# Substitutions in an antibody Fv directed at a Brucellaceae cytoplasmic protein

Target, a cytoplasmic protein from Brucellaceae: MLSLRQMLDIAIGEVRSMDDLLRKGRMSKPPRPDMWIAQHERIRQHRLQVVKLIEAEIDRRKAEGEAA

Starting Fv: VH: EVQLVESGGGLVQPGGSLRLSCAASGFPLYSYEIHWVRQAPGKGLEWVAYIRKLYGSISYADSVKGRFTISADTSKNTAYLQMNSLRAEDTAVYYCARGPYFRSLSILYWGQGTLVTVSS VL: DIQMTQSPSSLSASVGDRVTITCRASQSISSSLAWYQQKPGKAPKLLIYSTSRLQSGVPSRFSGSRSGTDFTLTISSLQPEDFATYYCQQDDSSYPYVTFGQGTKVEIK

Predicted starting complex, target first:
């Protein structure tokens, strides 16, 4: 079973892999079409949202520990 | 072992430019907030800027906006501070520093600092 | 912008004394403030994060607390290695910039 920190590491890795893919798509000859770029930017945003959700849960658990 | 090593400091005339480098090792720079914090001789700490590539976020102190540019090259695991239109009040030791793994502005790791002197 | 005002600016104390340093935020921040120790010629060292959490490797004589917009660093029994300058810093992730207090120098009496 993965800890929140392990899940965060994986989720960050997925955002980074999308950044690398987008950079390559913009730099290729010919560049990837605008629709391809837009689609993959949407995927990046979804992956970043997963990171933010895991971060929010880590923050929530810290707040509970402080209240206890 | 986490390390941050600043370089590029020196003597420069007012109005001049200088580029500082922060070579990071022991962690992937992409995932962390990287800060520049300066300290004028005999004075306190002043935050200058940070960058976090994961979020695509950059922030500057008002005192340096428009003159300084923070950037990072993740393939070299290195952050940079481009300083233009330098003034005497920019004279300071400049520290490169890393925040914790997760969204927090607290600063756990500091470099040794590099001295920038702006003088006629 | 949030202003962080430390008091006192300096103090003199003896080994064994209880030392208290206060940092006041100009407006309410969430529960996040950090404390740093800096010795001459050295980079700052993180002591306390998130108001009261002791950083790994920091002696338990250091503690942090909060009352409203007043944050306090306490050294329960001052040691020779504790003579240094101390800074507070807001670390509230709700604000995209960082603010340090002006510092408090702790000197040998």
């Amino acid at each position: 079973m993965l800890s929140l920190r392990q899940m965060l590491d994986i989720a960050i890795g997925e955002v980074r892999s999308m950044d690398d893919l987008l950079r390559k798509g913009r730099m290729s000859k010919p560049p990837r079409p605008d629709m391809w770029i837009a689609q993959h930017e949407r995927i990046r945003q979804h992956r970043l949202q997963v990171v933010k959700l895991i971060e929010a849960e880590i923050d929530r658990r810290k707040a509970e520990g402080e209240a206890a | 072992e986490v390390q941050l090593v600043e370089s590029g400091g020196g003597l420069v005339q007012p109005g001049g430019s200088l580029r500082l480098s922060c070579a990071a090792s022991g962690f992937p720079l992409y995932s962390y907030e990287i800060h520049w914090v300066r300290q004028a001789p005999g004075k306190g700490l002043e935050w200058v800027a940070y960058i976090r590539k994961l979020y695509g976020s950059i922030s500057y102190a008002d005192s340096v906006k428009g003159r300084f540019t923070i950037s990072a090259d993740t393939s070299k695991n290195t952050a940079y501070l481009q300083m233009n239109s330098l003034r005497a009040e920019d004279t300071a030791v400049y520290y490169c520093a890393r925040g914790p793994y997760f969204r927090s502005l607290s600063i756990l790791y500091w470099g040794q600092g590099t001295l920038v002197t702006v003088s006629s | 912008d949030i202003q962080m005002t430390q008091s006192p600016s300096s103090l003199s104390a003896s080994v064994g004394d209880r030392v208290t340093i206060t940092c006041r935020a100009s407006q309410s921040i969430s529960s996040s403030l950090a404390w740093y120790q800096q010795k001459p010629g050295k980079a700052p060292k993180l002591l306390i994060y998130s108001t009261s959490r002791l950083q790994s490797g920091v002696p338990s004589r250091f503690s942090g607390s909060r009352s409203g917009t007043d944050f306090t660093l306490t050294i329960s029994s001052l040691q020779p290695e504790d003579f240094a300058t101390y800074y507070c810093q807001q670390d509230d992730s709700s604000y995209p910039y960082v603010t340090f207090g002006q510092g408090t120098k702790v000197e040998i009496k």

Heavy- and light-chain residues are prefixed H: and L:, target residues have no prefix, and numbering is sequential along each chain. All structures and effects described here are computed predictions, unverified by experiment.

The site was largely helical. H:Y30 and H:L54 covered a hydrophobic patch formed by I12, V15 and L48, with H:Y101 alongside at R5, L8 and I12. H:R52, H:Y55, H:F102 and H:R103 gathered around the acidic E55, and L:R53 formed a salt bridge with E66. Each variant was built on and compared with the baseline, the best design up to that point.

## CDR-H3 and CDR-H1

Within the binder, the H:R103G substitution decreased predicted affinity for the target. The CDR-H3 arginine had rested against E55, and with glycine in its place the Fv could not be positioned reliably. A long, positively charged side chain probably suited this acidic surface.

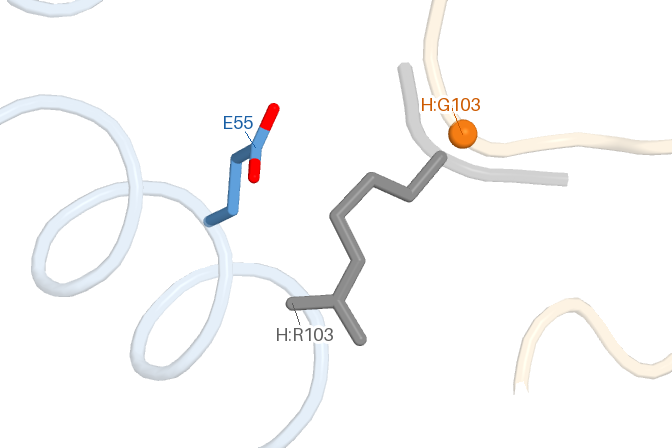
H:R103G overlaid on the baseline pose near E55, with the old side chain in gray, the new residue in orange and the target in blue. Here and below, any dashes link polar atoms that lie close in one sampled model; the description keeps to bonds found in a majority of the models.

Under H:Y30G, computed affinity went down sharply. This CDR-H1 tyrosine had lain against I12 and R16 and formed a hydrogen bond with D19. Glycine could supply neither the ring nor the hydroxyl, which may explain why no dependable binding arrangement emerged.

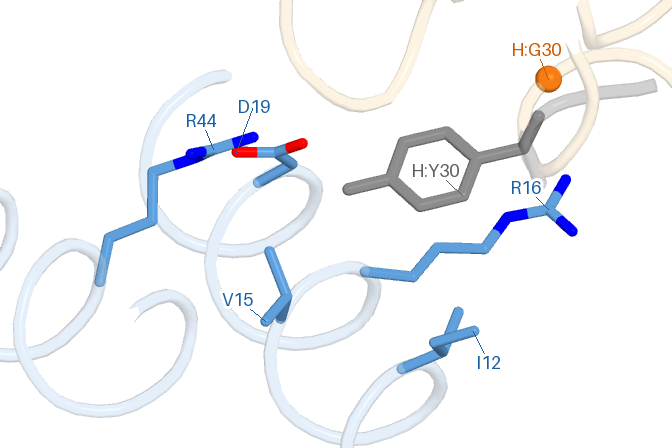
H:Y30G overlaid on the baseline pose, with I12, V15, R16, D19 and R44.

Next, H:P100G in CDR-H3 was examined. Modelled binding was enhanced by it, and the variant became the baseline. The proline had made no stable target contact, and the glycine only grazed K62. Nearby, however, H:F102 and H:R103 gained backbone hydrogen bonds to D59, and H:R103 settled against A56, while H:Y101 lost contact with L8. Removing the rigid proline ring plausibly let the loop fit the helix more closely.

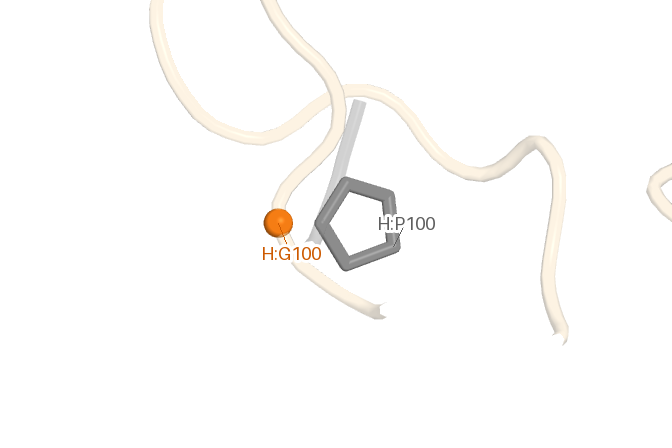
H:P100G, with the previous binder overlaid on the new pose and no target residue close enough to draw.

The H:S31Y variant was predicted to bind much less avidly than the baseline. The small CDR-H1 serine had just brushed I12, whereas the tyrosine variant had no well-defined placement. There may have been too little room for an aromatic ring.

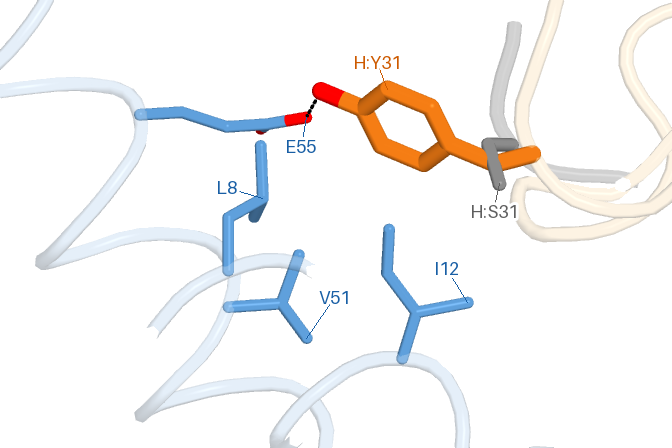
H:S31Y with L8, I12, V51 and E55.

Placed in the baseline, H:Y30K seemed strongly unfavorable to predicted binding. The tyrosine had still been contacting I12, R16 and D19, and lysine left the complex uncertain. Although lysine could in principle pair with D19, it lacks a flat packing surface and would bring a positive charge near R16.

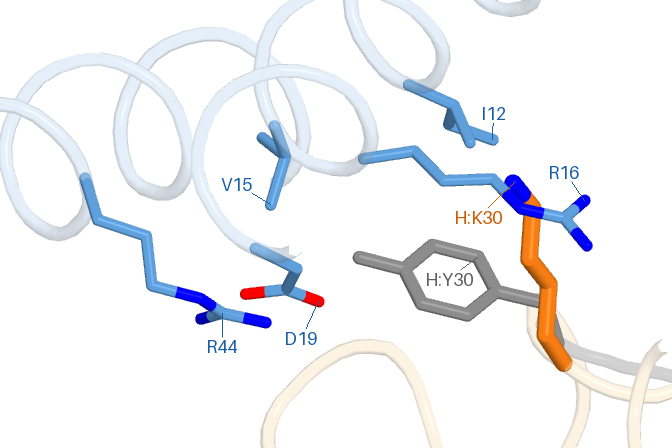
H:Y30K overlaid on the baseline pose, with I12, R16 and D19 among the target residues drawn.

## CDR-L2, CDR-H2 and neighboring loops

Together, H:G100Y and L:R53L greatly decreased the binder's predicted affinity. Where the glycine had grazed K62, tyrosine found no lasting contact. In CDR-L2, the arginine's packing against A63 gave way to a marginal leucine contact with E66. Both CDR-H3 backbone hydrogen bonds to D59 disappeared, suggesting a poorly seated loop, but the loss could not be assigned to either substitution alone.

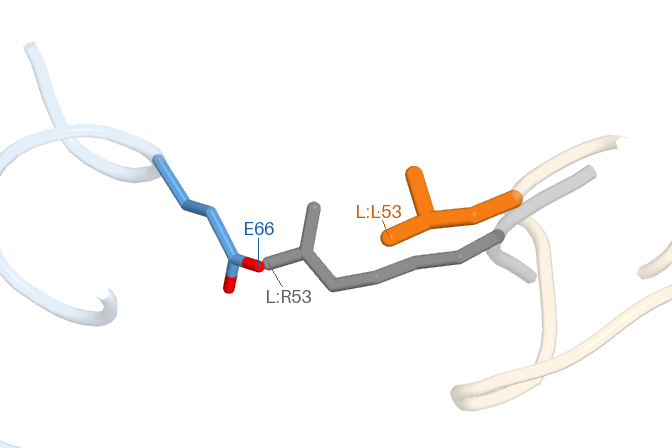
L:R53L near E66, with the previous binder overlaid on the new pose.

Under H:Y30L with H:Y55F, expected affinity fell steeply. H:Y55 in CDR-H2 had lain along L48, K52 and E55 and hydrogen-bonded to E55, much as H:Y30 did to D19. The variant could not be placed with confidence. Both replacements were hydrophobic but lacked a hydroxyl, so the missing hydrogen bonds were a possible cause, with each one's share unknown.

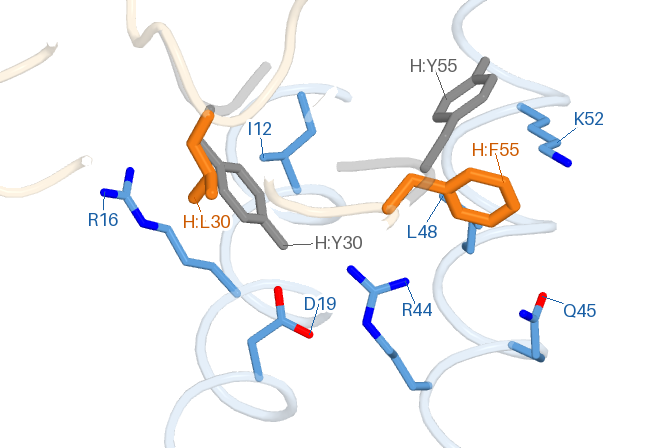
H:Y55F and H:Y30L overlaid on the baseline pose, with I12, R16, D19, R44, Q45, L48 and K52.

H:Y55G was then examined together with H:F102Y. Predicted binding was greatly diminished by the pair, and no reliable complex was obtained. Glycine removed the side chain that had engaged L48, K52 and E55, while tyrosine added a hydroxyl to a ring lodged among L8, E55, I58 and D59. Lost packing, a poorly accommodated polar group or both could have been responsible.

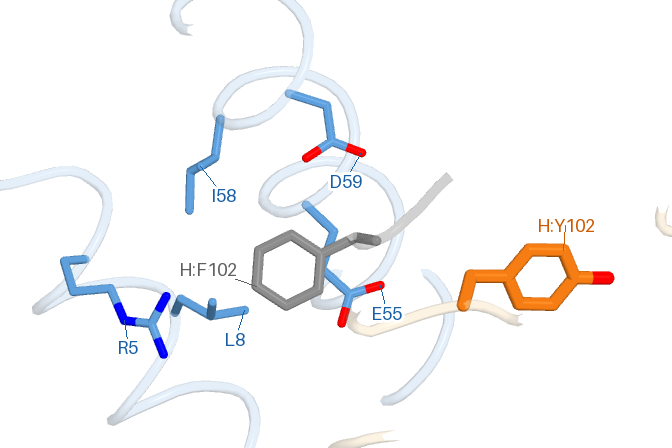
H:F102Y overlaid on the baseline pose, with R5, L8, E55, I58 and D59.

The variant carrying H:L29V and H:G56R was expected to bind more avidly than the baseline, and both substitutions were carried forward. Neither leucine nor valine at the CDR-H1 position engaged the target steadily. In CDR-H2, where glycine had made no stable contact, H:R56 formed salt bridges with D19 and E41 and lay against R44. Pairing with two carboxylates plausibly outweighed repulsion from R44, although neither substitution was tested alone and an indirect effect of the valine remained possible.

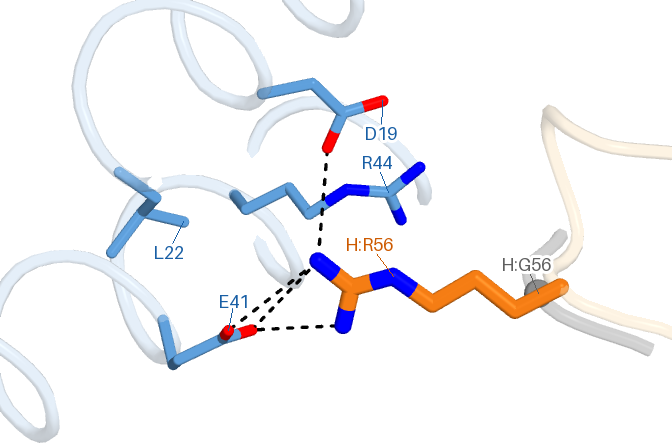
H:G56R with D19, L22, E41 and R44.

In the new baseline, H:S57R appeared inconsequential for modelled binding and was not retained. Neither serine nor arginine made a persistent target contact at this CDR-H2 position. Extra positive charge apparently offered little without a partner.

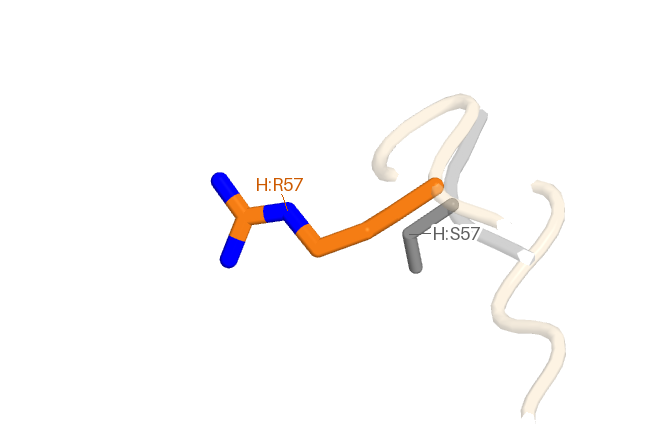
H:S57R, with no target residue close enough to draw.

## The light-chain loops

Within the binder, L:R53I markedly decreased computed affinity. The arginine had rested on A63 and hydrogen-bonded to its backbone, whereas isoleucine held no steady contact. The Fv shifted, H:Y55 parted from L48, and H:R103 lost its backbone bond to D59. The long polar side chain may have steadied the whole interface from its edge, consistent with the earlier variant containing leucine here.

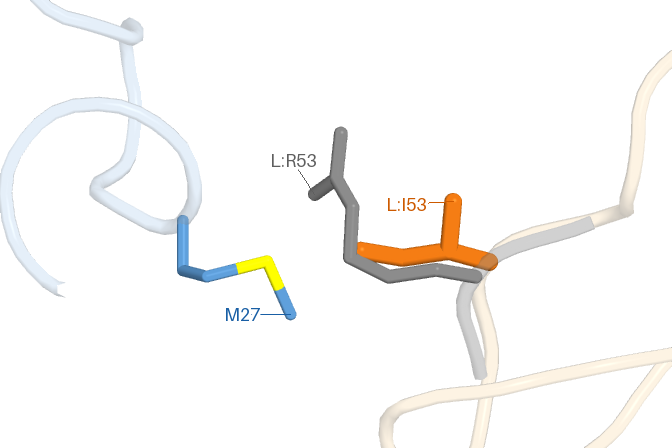
L:R53I with M27, the previous binder overlaid on the new pose.

Under L:L33F and L:P96R, predicted affinity held roughly steady, and the baseline was kept. These positions, in CDR-L1 and CDR-L3 respectively, had no sustained contact with the target before or after substitution, which probably accounted for their tolerance.

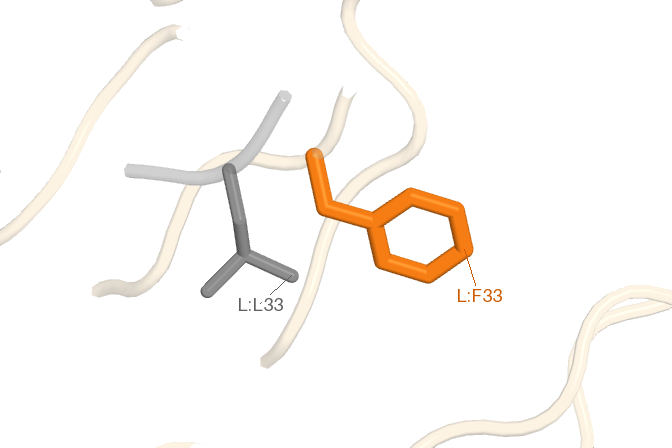
L:L33F, with no target residue near enough to show.

## Heavy-chain contacts from E55 to K62

When H:R103M was examined, modelled binding was severely diminished. The arginine had contacted A56 and D59, with a backbone hydrogen bond to the latter, and the methionine variant had no dependable placement. Methionine preserves much of arginine's length, so this result and the earlier glycine suggested that the charged group mattered, even though no salt bridge was seen.

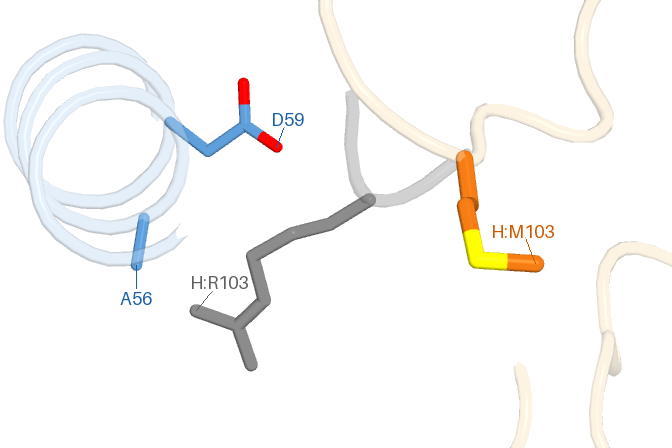
H:R103M overlaid on the baseline pose, with A56 and D59.

The variant combining H:R52Y and H:Y101T was predicted to bind far less avidly than the baseline. H:R52 in CDR-H2 had formed a salt bridge with E55, and H:Y101 in CDR-H3 had by then come to lean on K62. With the charge and the ring removed at once, the binding geometry was unresolved and their contributions could not be separated.

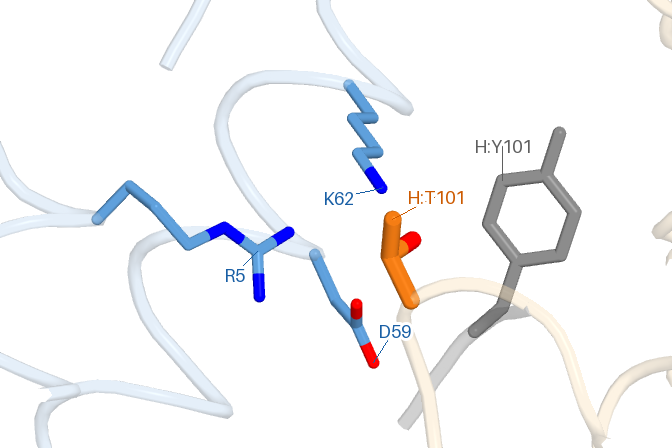
H:Y101T overlaid on the baseline pose, with R5, D59 and K62.

Introduced alone, H:Y101G seemed highly unfavorable to computed binding. The contact with K62 vanished and the Fv shifted, so that E55 lost its salt bridge with H:R52 and its packing with H:Y55 and H:F102. The tyrosine may therefore have braced the neighboring residues against the helix.

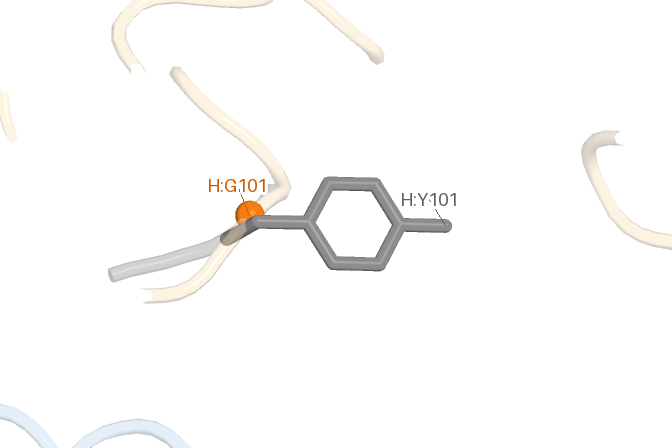
H:Y101G, with the previous binder overlaid on the new pose and no target residue close enough to draw.

The H:F102K substitution greatly decreased the binder's expected affinity. The phenylalanine had nestled among R5, L8, E55, I58 and D59. With lysine, the Fv adopted a different orientation that put the new side chain against the like-charged R26. The original niche probably favored a nonpolar ring next to L8 and I58, despite the acidic residues around it.

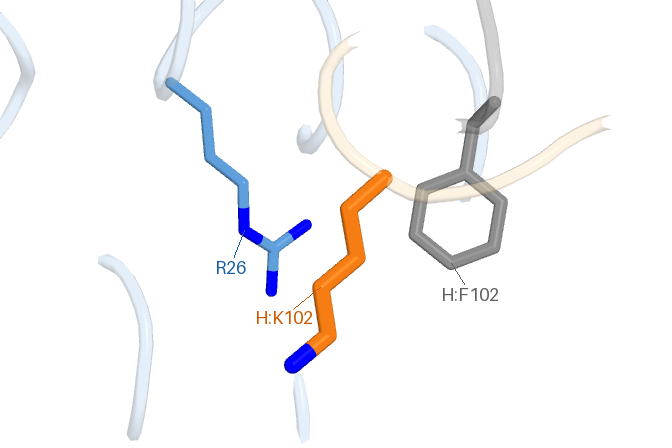
H:F102K with R26, the previous binder overlaid on the new pose.

## The interface as a whole

The best design carried H:L29V, H:G56R and H:G100 in place of H:P100. It was predicted to bind far better than the starting Fv, and its interface was modelled with moderate confidence.

Final Fv: VH: EVQLVESGGGLVQPGGSLRLSCAASGFPVYSYEIHWVRQAPGKGLEWVAYIRKLYRSISYADSVKGRFTISADTSKNTAYLQMNSLRAEDTAVYYCARGGYFRSLSILYWGQGTLVTVSS VL: DIQMTQSPSSLSASVGDRVTITCRASQSISSSLAWYQQKPGKAPKLLIYSTSRLQSGVPSRFSGSRSGTDFTLTISSLQPEDFATYYCQQDDSSYPYVTFGQGTKVEIK

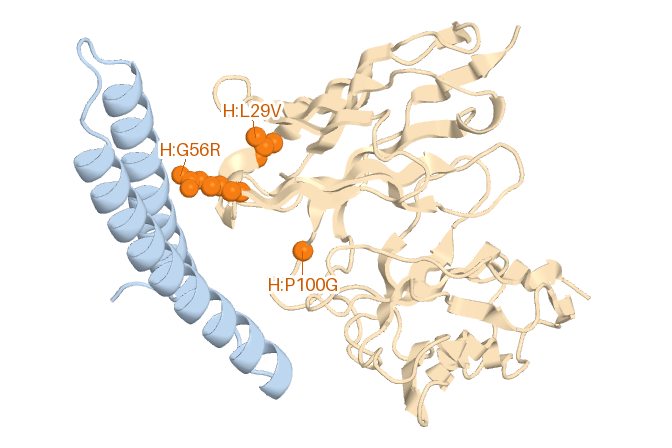
The final complex, with the target in pale blue, the binder in pale orange and side chains that differ from the start as orange spheres.

The predictions favored a mainly heavy-chain interface that combined hydrophobic packing with polar contacts to the target's acidic residues. H:Y30 and H:Y55 each supplied a ring and a hydrogen bond, to D19 and E55 respectively. H:F102 supplied a nonpolar ring beside L8 and I58, and H:Y101 a large side chain against K62. H:L54, which was never varied, covered I12, V15 and L48.

Arginine was favored at H:R103 beside D59 and at L:R53 beside A63. The salt bridges from H:R52 to E55 and from H:R56 to D19 and E41 also appeared useful, although both positions were changed only in paired substitutions. A flexible H:G100 was preferred, apparently because it let CDR-H3 form backbone bonds to D59.

The predictions argued against replacing the contacting aromatics with glycine or lysine, exchanging the interface arginines for hydrophobic residues, or placing a bulky ring at H:S31. Adding charge or bulk where no target contact followed brought no predicted gain.